Changing a minibinder's side chains against a carboxymuconolactone decarboxylase-like protein

The target was a carboxymuconolactone decarboxylase-like domain-containing protein from Actinomycetes.

Target sequence: MSTPLYLDKAVPAAYAAATDLAREAGVAAEAAGLDRLLVELVNLRVSQLNSCAFCIDLHHRRAVRAGESERRLAVLPAWSETGLFTVQERAALALAESITTLPDADTRRRTEDDSRTVLGDGAFAAVAWVALTMNAFNRISMTSHHPVR

Starting binder sequence: NYEEAIKELEKEVEELAKELYKYAKKTGYYVEEAKKLLEKFLNAKNKDEDFLDAMAFDAYVIMEEIKAAQ

In silico complex, binder last:
């Protein structure tokens, strides 16, 4: 009988530091005026792109608690094909996808420039840090095989 | 609304922590870990969403460890 090795249990100090980083990303998002719905859309989209089942379940629940609609959640994987997301949300999602998928350098630079123009420096930095930390937690949870409730 | 959702989450997490401790006692596995989790929940002064989600996660991890130990 074998159980997964949970990285959060194996090196708890590293996990605590990652949790502190995620908290600071959230503080930056609040300071930049980003609402809870936008932050959870970013978290959920990054988790979908990385196929992290634990994180998808968690952030779907958090989005619903924040008042997110079932319709927007259902179409989130195709957000670019619809008008259901605001200009700010679309900029945040584009940036988060760029950070997660790391397309070619010219494409990344264009996305970053466009998103920064829409979001402004503070919100741009906050979205980037939210996406970066979500990418880390996706990989921690997938490598640990964290269970879906 | 959000505040109501968090109150409901708190109730769910409390029930989960209590049921985990009951299950741990029944099986004999991870009893102290489950007890400490419940005590951490009951003694916490601020039970915001981050705390509650973290508690739920820890509870499910212990649950899986108990299942694996049997």
């Amino acid at each position: 009988m074998s159980t997964p090795l949970y990285l959060d249990k194996a090196v708890p100090a590293a996990y605590a530091a990652a949790t502190d980083l995620a908290r600071e990303a959230g503080v930056a998002a609040e300071a930049a005026g980003l609402d809870r719905l936008l932050v959870e859309l970013v978290n959920l989209r990054v988790s979908q792109l990385n196929s992290c089942a634990f994180c998808i379940d968690l952030h779907h629940r958090r989005a619903v608690r924040a008042g997110e609609s079932e319709r927007r959640l259902a179409v989130l994987p195709a957000w670019s094909e619809t008008g259901l997301f605001t200009v700010q949300e679309r900029a945040a999602l584009a940036l988060a996808e760029s950070i997660t998928t790391l397309p070619d350098a010219d494409t990344r630079r264009r996305t970053e420039d466009d998103s920064r123009t829409v979001l402004g420096d503070g919100a741009f930095a906050a979205v980037a840090w939210v996406a970066l930390t979500m990418n880390a937690f996706n990989r921690i949870s997938m490598t640990s095989h964290h269970p879906v409730r | 609304n959000y505040e109501e959702a968090i109150k409901e989450l708190e109730k769910e997490v409390e029930e989960l922590a209590k049921e985990l401790y009951k299950y741990a006692k029944k099986t004999g596995y991870y009893v102290e870990e489950a007890k400490k989790l419940l005590e951490k929940f009951l003694n916490a002064k601020n039970k915001d969403e981050d705390f509650l989600d973290a508690m739920a996660f820890d509870a499910y991890v212990i649950m899986e460890e108990i299942k694996a130990a049997q």

All structures and binding outcomes described here were computed predictions, not laboratory measurements.

With p.Glu49Pro + p.Glu64His, the binder was predicted to bind worse than the starting design, which remained the parent sequence. Binder Glu49 had formed salt bridges with target Arg62 and Arg65, whereas Pro49 made no lasting contact. His64 lay against target Pro147, as Glu64 had. The lost charge pairing and proline's poor fit in helices were both plausible causes.

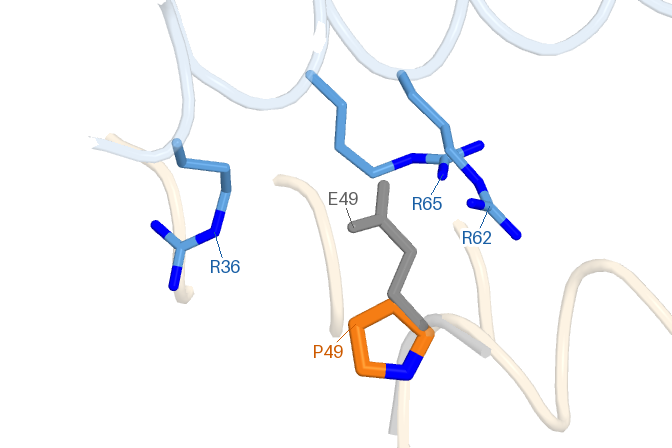
The p.Glu49Pro site, with the old side chain in gray, the new one in orange, and target Arg36, Arg62 and Arg65 in blue. Throughout, dashed lines are the polar contacts of just the one model drawn; the description keeps to bonds found in a majority of the models.

For p.Leu9Val + p.Asp50Ser, the computed binding outlook was strongly negative. Binder Leu9 had rested against target Arg65, and Asp50 had paired with target Arg62. The variant could not be placed reliably, so any cost of valine's shorter reach or serine's missing charge was only an inference.

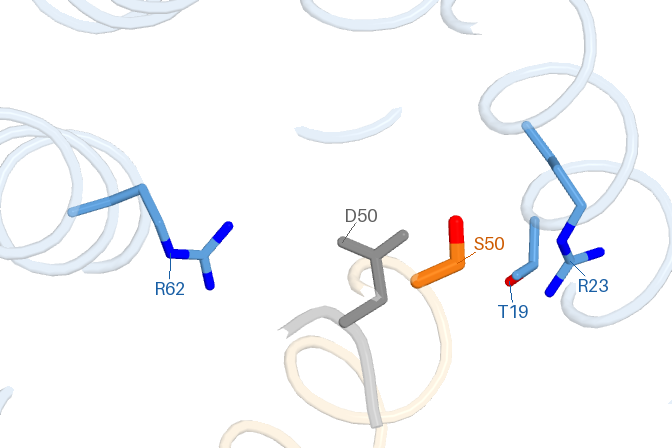
The p.Asp50Ser site with target Thr19, Arg23 and Arg62.

Relative to the parent sequence, p.Glu49Tyr + p.Asp50Val was predicted to be highly detrimental to binding. No dependable binding position emerged. The changes removed neighboring binder acids that had paired with target Arg62, suggesting that this positively charged patch needed a negative partner.

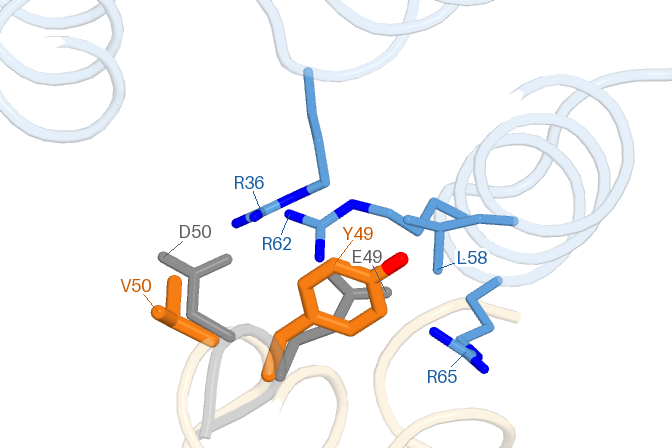
The p.Glu49Tyr + p.Asp50Val variant overlaid on the parent's pose, with target Arg36, Leu58, Arg62 and Arg65.

I judged p.Leu9Arg + p.Tyr60Ile a predicted loser for binding. Binder Arg9 put a positive charge beside target Arg65, where repulsion was likely. Ile60 still touched target Arg149 but lacked the tyrosine's hydrogen bond to it, and binder Glu49 lost its salt bridge to target Arg62.

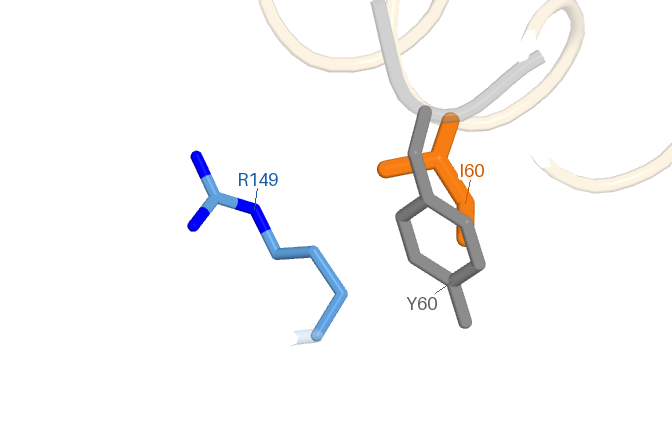
The p.Tyr60Ile site with target Arg149.

Given p.Glu49Ser + p.Glu64Ile, the binder was expected to bind worse. Its Ser49 offered a hydrogen bond to target Arg65 in place of salt bridges to Arg62 and Arg65, probably a poor trade. Ile64 kept the contact with target Pro147, which binder Phe57 now also reached.

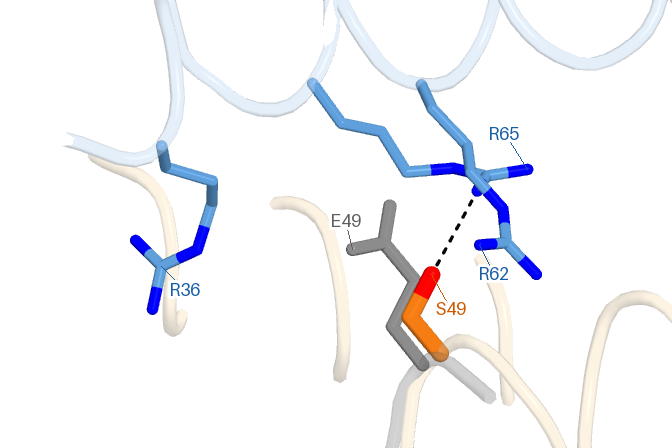
The p.Glu49Ser site with target Arg36, Arg62 and Arg65.

The modelled binding outlook for p.Glu49Ala + p.Tyr60Phe was negative. Binder Ala49 only grazed target Arg62 and Arg65. Phe60 lay against target Pro147, Val148 and Arg149, but the tyrosine's hydrogen bond was gone. The wider packing apparently did not make up for the lost polar contacts.

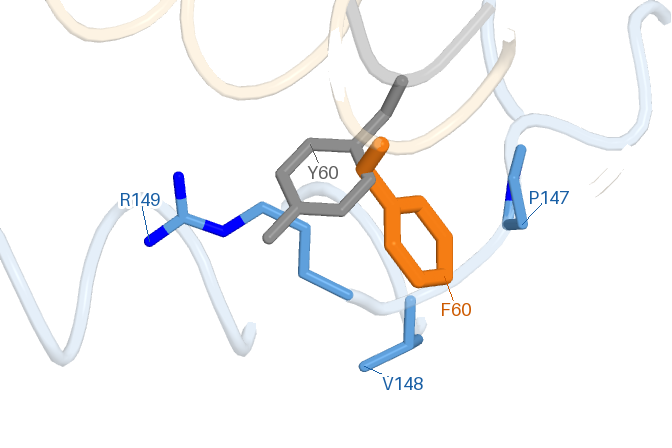
The p.Tyr60Phe site with target Pro147, Val148 and Arg149.

The variant p.Asp53Glu + p.Glu65Lys was predicted to benefit binding and became the parent sequence. Binder Asp53 had paired with target Arg62 and Arg65; the longer Glu53 paired with Arg61, Arg65 and Arg149 while staying against Leu58. Binder Asp58 gained a salt bridge to target Lys9, and binder Phe57 packed more widely, although Val61 drew back from target Tyr6. Binder position 65 made no stable contact before or after, but an indirect contribution could not be excluded.

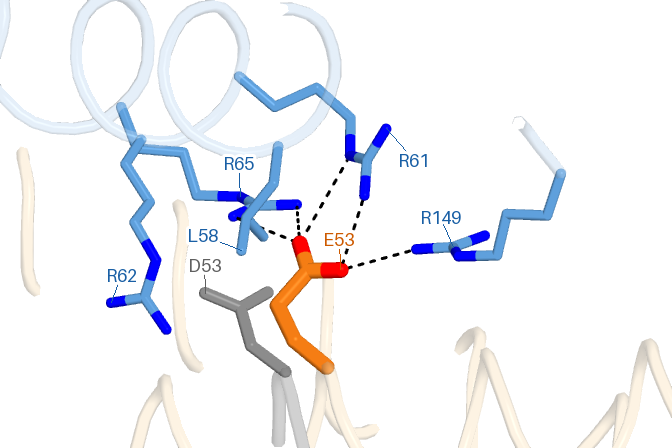
The p.Asp53Glu site with target Leu58, Arg61, Arg62, Arg65 and Arg149.

I counted p.Tyr2Lys + p.Tyr60Gln a heavy loser in predicted binding. Binder Tyr2 had leaned on target Arg36 and Arg65, and Tyr60 on target Pro147 and Arg149. The new complex was too uncertain to interpret, but removing both rings and bringing lysine toward arginines were plausible liabilities.

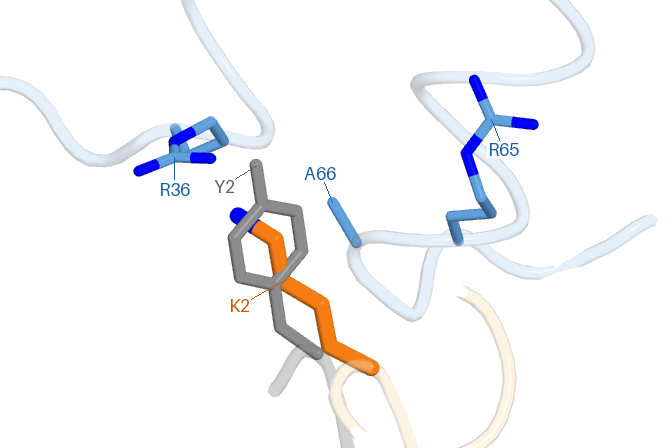
The p.Tyr2Lys site with target Arg36, Arg65 and Ala66.

With p.Tyr2Glu + p.Tyr60Glu, the binder was predicted to bind far worse. It again lacked a reliable placement, even though acids had replaced tyrosines facing target arginines. Opposite charge alone seemed insufficient, perhaps because an aromatic ring offers arginine a broad packing surface that glutamate cannot.

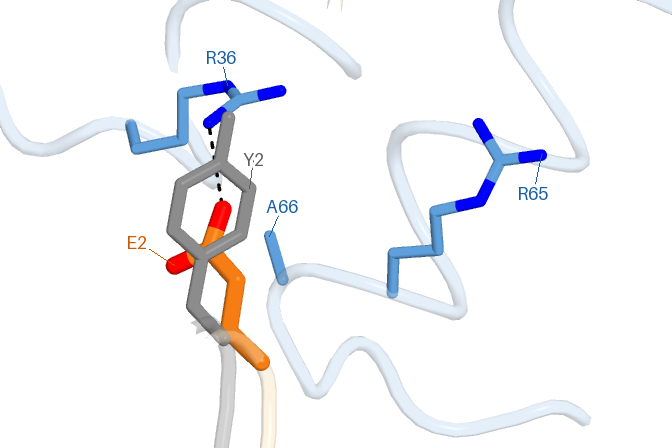
The p.Tyr2Glu site with target Arg36, Arg65 and Ala66.

For p.Tyr2Thr + p.Val61Trp, the computed binding outlook was about neutral, and the parent sequence was kept. Binder Thr2 gave up the packing against target Arg36 but hydrogen-bonded to the backbone of Arg65. Trp61 covered target Tyr6 and Lys9, where valine had scarcely reached Tyr6. Target Arg62 also switched partners, from binder Glu49 to Glu53. Gains and losses may have cancelled.

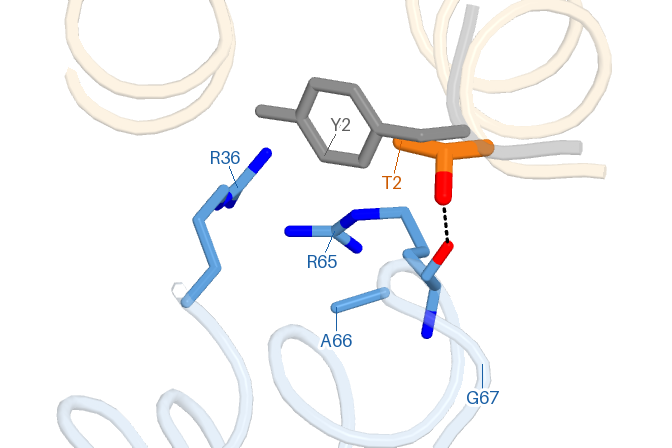
The p.Tyr2Thr site with target Arg36, Arg65, Ala66 and Gly67.

Against the parent sequence, p.Glu53Lys + p.Phe57Trp was expected to be severely detrimental to binding. No trustworthy arrangement was found. Binder Lys53 reversed a charge that had faced target Arg61, Arg65 and Arg149, inviting repulsion. Tryptophan may also have crowded the site that binder Phe57 had filled among target Tyr6, Phe54, His146 and Pro147.

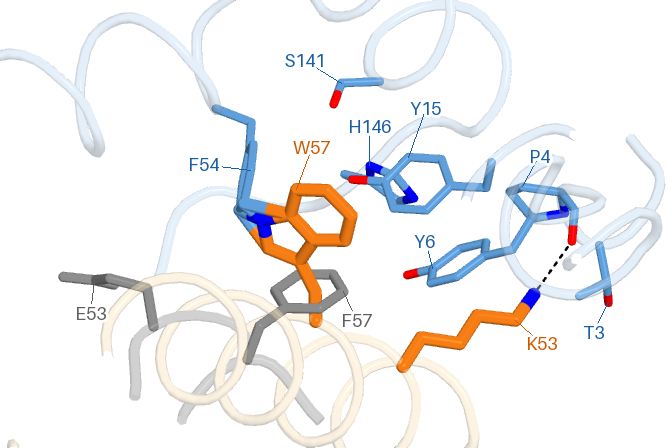
The p.Glu53Lys + p.Phe57Trp sites, with target residues including Tyr6, Phe54 and His146.

I rated p.Glu53Asp + p.Tyr60Glu a predicted loser for binding. Binder Asp53 kept salt bridges to target Arg61 and Arg65 and exchanged Arg149 for Arg62, which lost its pairing with binder Glu49. Glu60 touched target Arg149 without forming a salt bridge and no longer reached Pro147, so the missing ring was a possible cause.

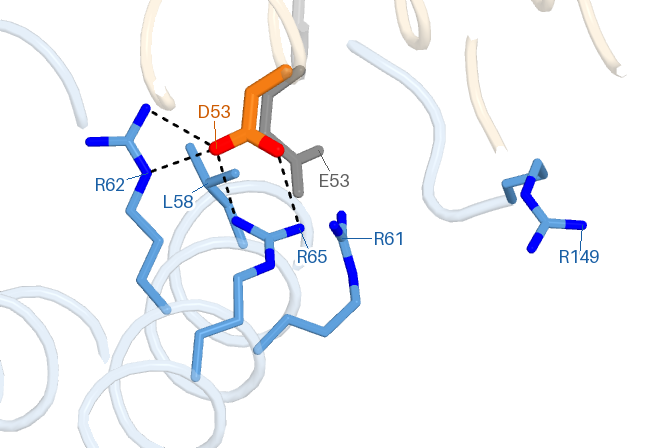
The p.Glu53Asp site with target Leu58, Arg61, Arg62, Arg65 and Arg149.

Carrying p.Glu49Asp + p.Glu53Gln, the binder was expected to bind much worse. Its position on the target was unresolved. Shortening one binder acid and neutralizing another probably undermined their network with target Arg61, Arg62, Arg65 and Arg149, since glutamine can form hydrogen bonds but not salt bridges.

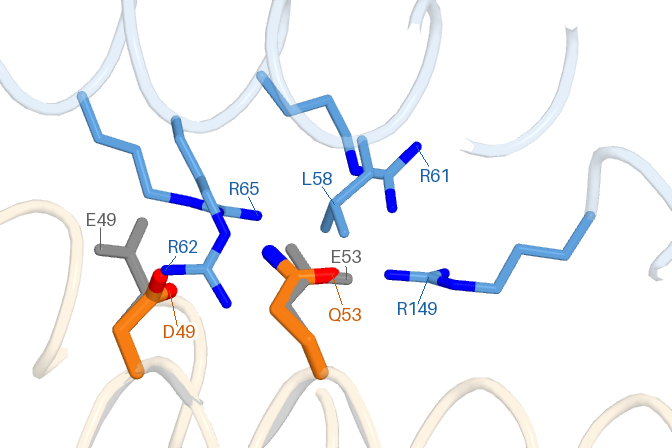
The p.Glu49Asp + p.Glu53Gln variant overlaid on the parent's pose, with target Leu58, Arg61, Arg62, Arg65 and Arg149.

The predicted binding outlook for p.Ala56Glu + p.Val61Tyr was positive, and both changes entered the parent sequence. The small original side chains had hardly met the target. Now binder Glu56 formed a salt bridge with target Arg61, while binder Glu53 shifted from that arginine to Arg62. Tyr61 settled against target Tyr6 and Lys9, as tryptophan had earlier. The added charge, the larger packing surface or both could have helped.

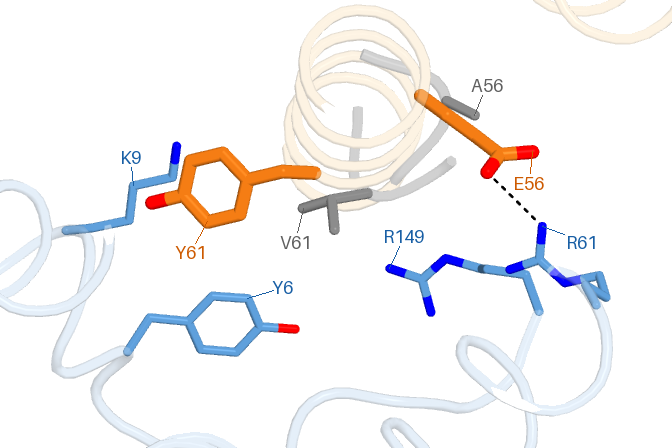
The p.Ala56Glu + p.Val61Tyr sites with target Tyr6, Lys9, Arg61 and Arg149.

Relative to this new parent sequence, p.Tyr2Ala + p.Ala5Gln was modelled as detrimental to binding. Binder Tyr2 had hydrogen-bonded to target Arg36 and rested on Arg36 and Arg65, whereas Ala2 merely brushed Arg65 and Ala66. Gln5 touched target Arg65 as alanine had, apparently offering little compensation.

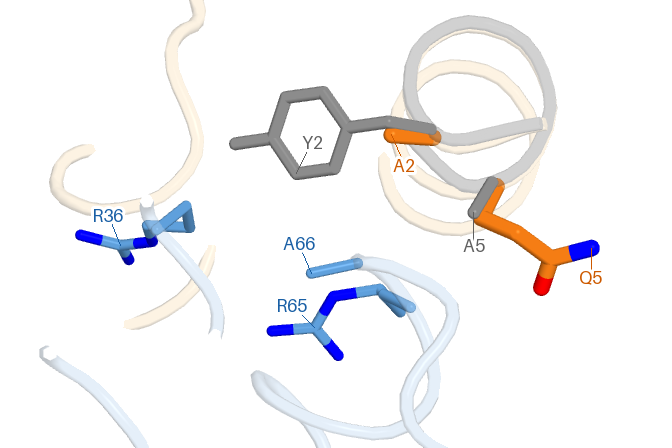
The p.Tyr2Ala + p.Ala5Gln sites with target Arg36, Arg65 and Ala66.

I called p.Tyr60Gln + p.Glu64Tyr a loser by a wide margin in predicted binding. Binder Gln60 stayed against target Arg149, but Tyr64 left that residue for target Thr3. Binder Glu56 gained a salt bridge to target Arg149, while Glu49 lost its bridge to target Arg62. These modest shifts did not explain so large a decline.

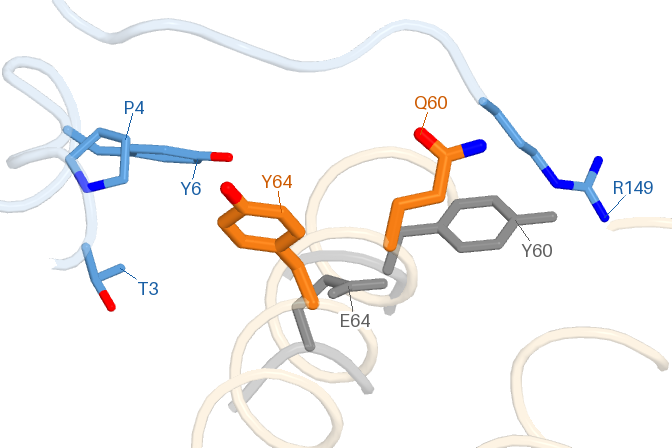
The p.Tyr60Gln + p.Glu64Tyr sites with target Thr3, Pro4, Tyr6 and Arg149.

With p.Tyr2Glu + p.Glu49Asp, the binder was predicted to bind worse. Both new acids paired with target Arg36, and Asp49 kept the salt bridge to target Arg65. However, the tyrosine's packing against Arg36 was gone and binder position 49 no longer engaged target Arg62. Shape and reach seemed to matter alongside charge.

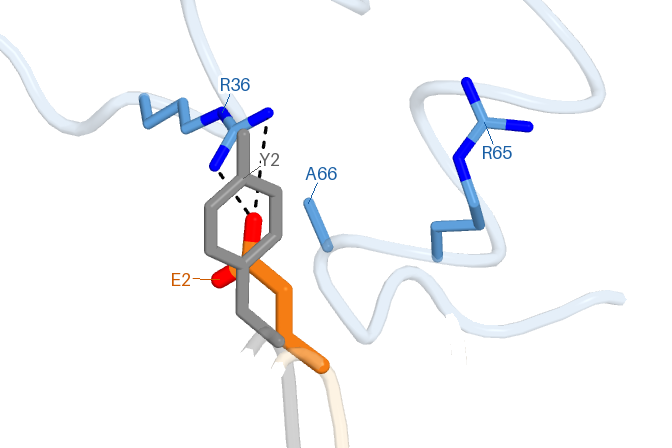
The p.Tyr2Glu site with target Arg36, Arg65 and Ala66.

For p.Glu53Asp + p.Glu64Asp, the computed binding outlook was positive, and the variant became the parent sequence. Binder Asp64 formed a salt bridge with target Arg149, which Glu64 had only leaned on. Asp53 retained the contact with target Leu58 and the bridges to Arg62 and Arg65. The new charge pair was a plausible source of the gain, although neither change was tested alone.

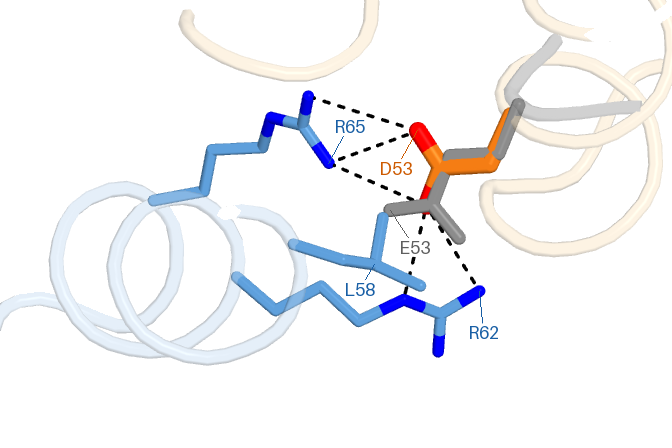
The p.Glu53Asp site with target Leu58, Arg62 and Arg65.

Compared with that parent sequence, p.Glu49Met + p.Phe57Gln was predicted to be highly detrimental to binding. Binder Met49 still touched target Arg62 but could not form salt bridges. Gln57 kept contact with target Phe54 and lost Tyr6 and His146. Target Arg65 gained binder Glu12 as a partner but lost its packing with Tyr2 and its bridge to Asp53. Both the charged and the aromatic patch appeared to suffer.

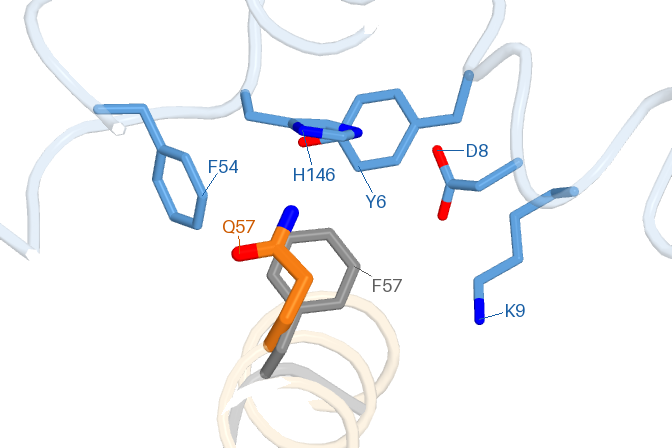
The p.Phe57Gln site with target Tyr6, Asp8, Lys9, Phe54 and His146.

The best design overall carried p.Ala56Glu + p.Val61Tyr + p.Glu64Asp + p.Glu65Lys, with position 53 back at its original aspartate. It was predicted to bind far better than the starting design, and its interface was modelled with confidence.

Final binder sequence: NYEEAIKELEKEVEELAKELYKYAKKTGYYVEEAKKLLEKFLNAKNKDEDFLDAMEFDAYYIMDKIKAAQ

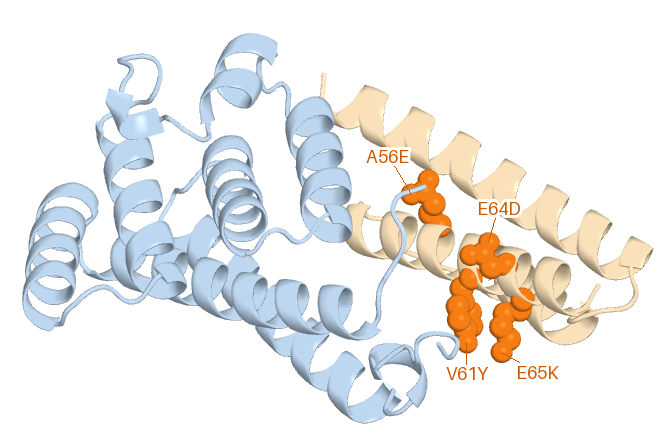
The final complex, with the target in pale blue, the binder in pale orange, and side chains differing from the start as orange spheres.

The predictions favored an acidic face on the binder's third helix, matched to the target's basic residues. Binder Glu49, Asp50 and Asp53 engaged the patch formed by target Arg62 and Arg65, while Glu56, Asp58 and Asp64 paired with target Arg61, Lys9 and Arg149, respectively. Either acid appeared workable at binder position 53, but every variant replacing Glu49 fared worse, even with aspartate.

They also favored aromatic side chains among those acids: binder Phe57 against target Tyr6, Phe54 and His146, Tyr60 against target Arg149, and Tyr61 against target Tyr6 and Lys9. On the binder's first helix, Tyr2, Ala5 and Leu9 packed around target Arg65, although threonine at position 2 was tolerated alongside Trp61.

Because changes always came in pairs, these preferences for individual positions remained inferences. Taken together, the predictions argued against neutralizing the central acids, placing lysine or arginine opposite the target's arginines, replacing binder Phe57 or Tyr60, or trading a well-packed tyrosine for an acid simply because an arginine lay nearby.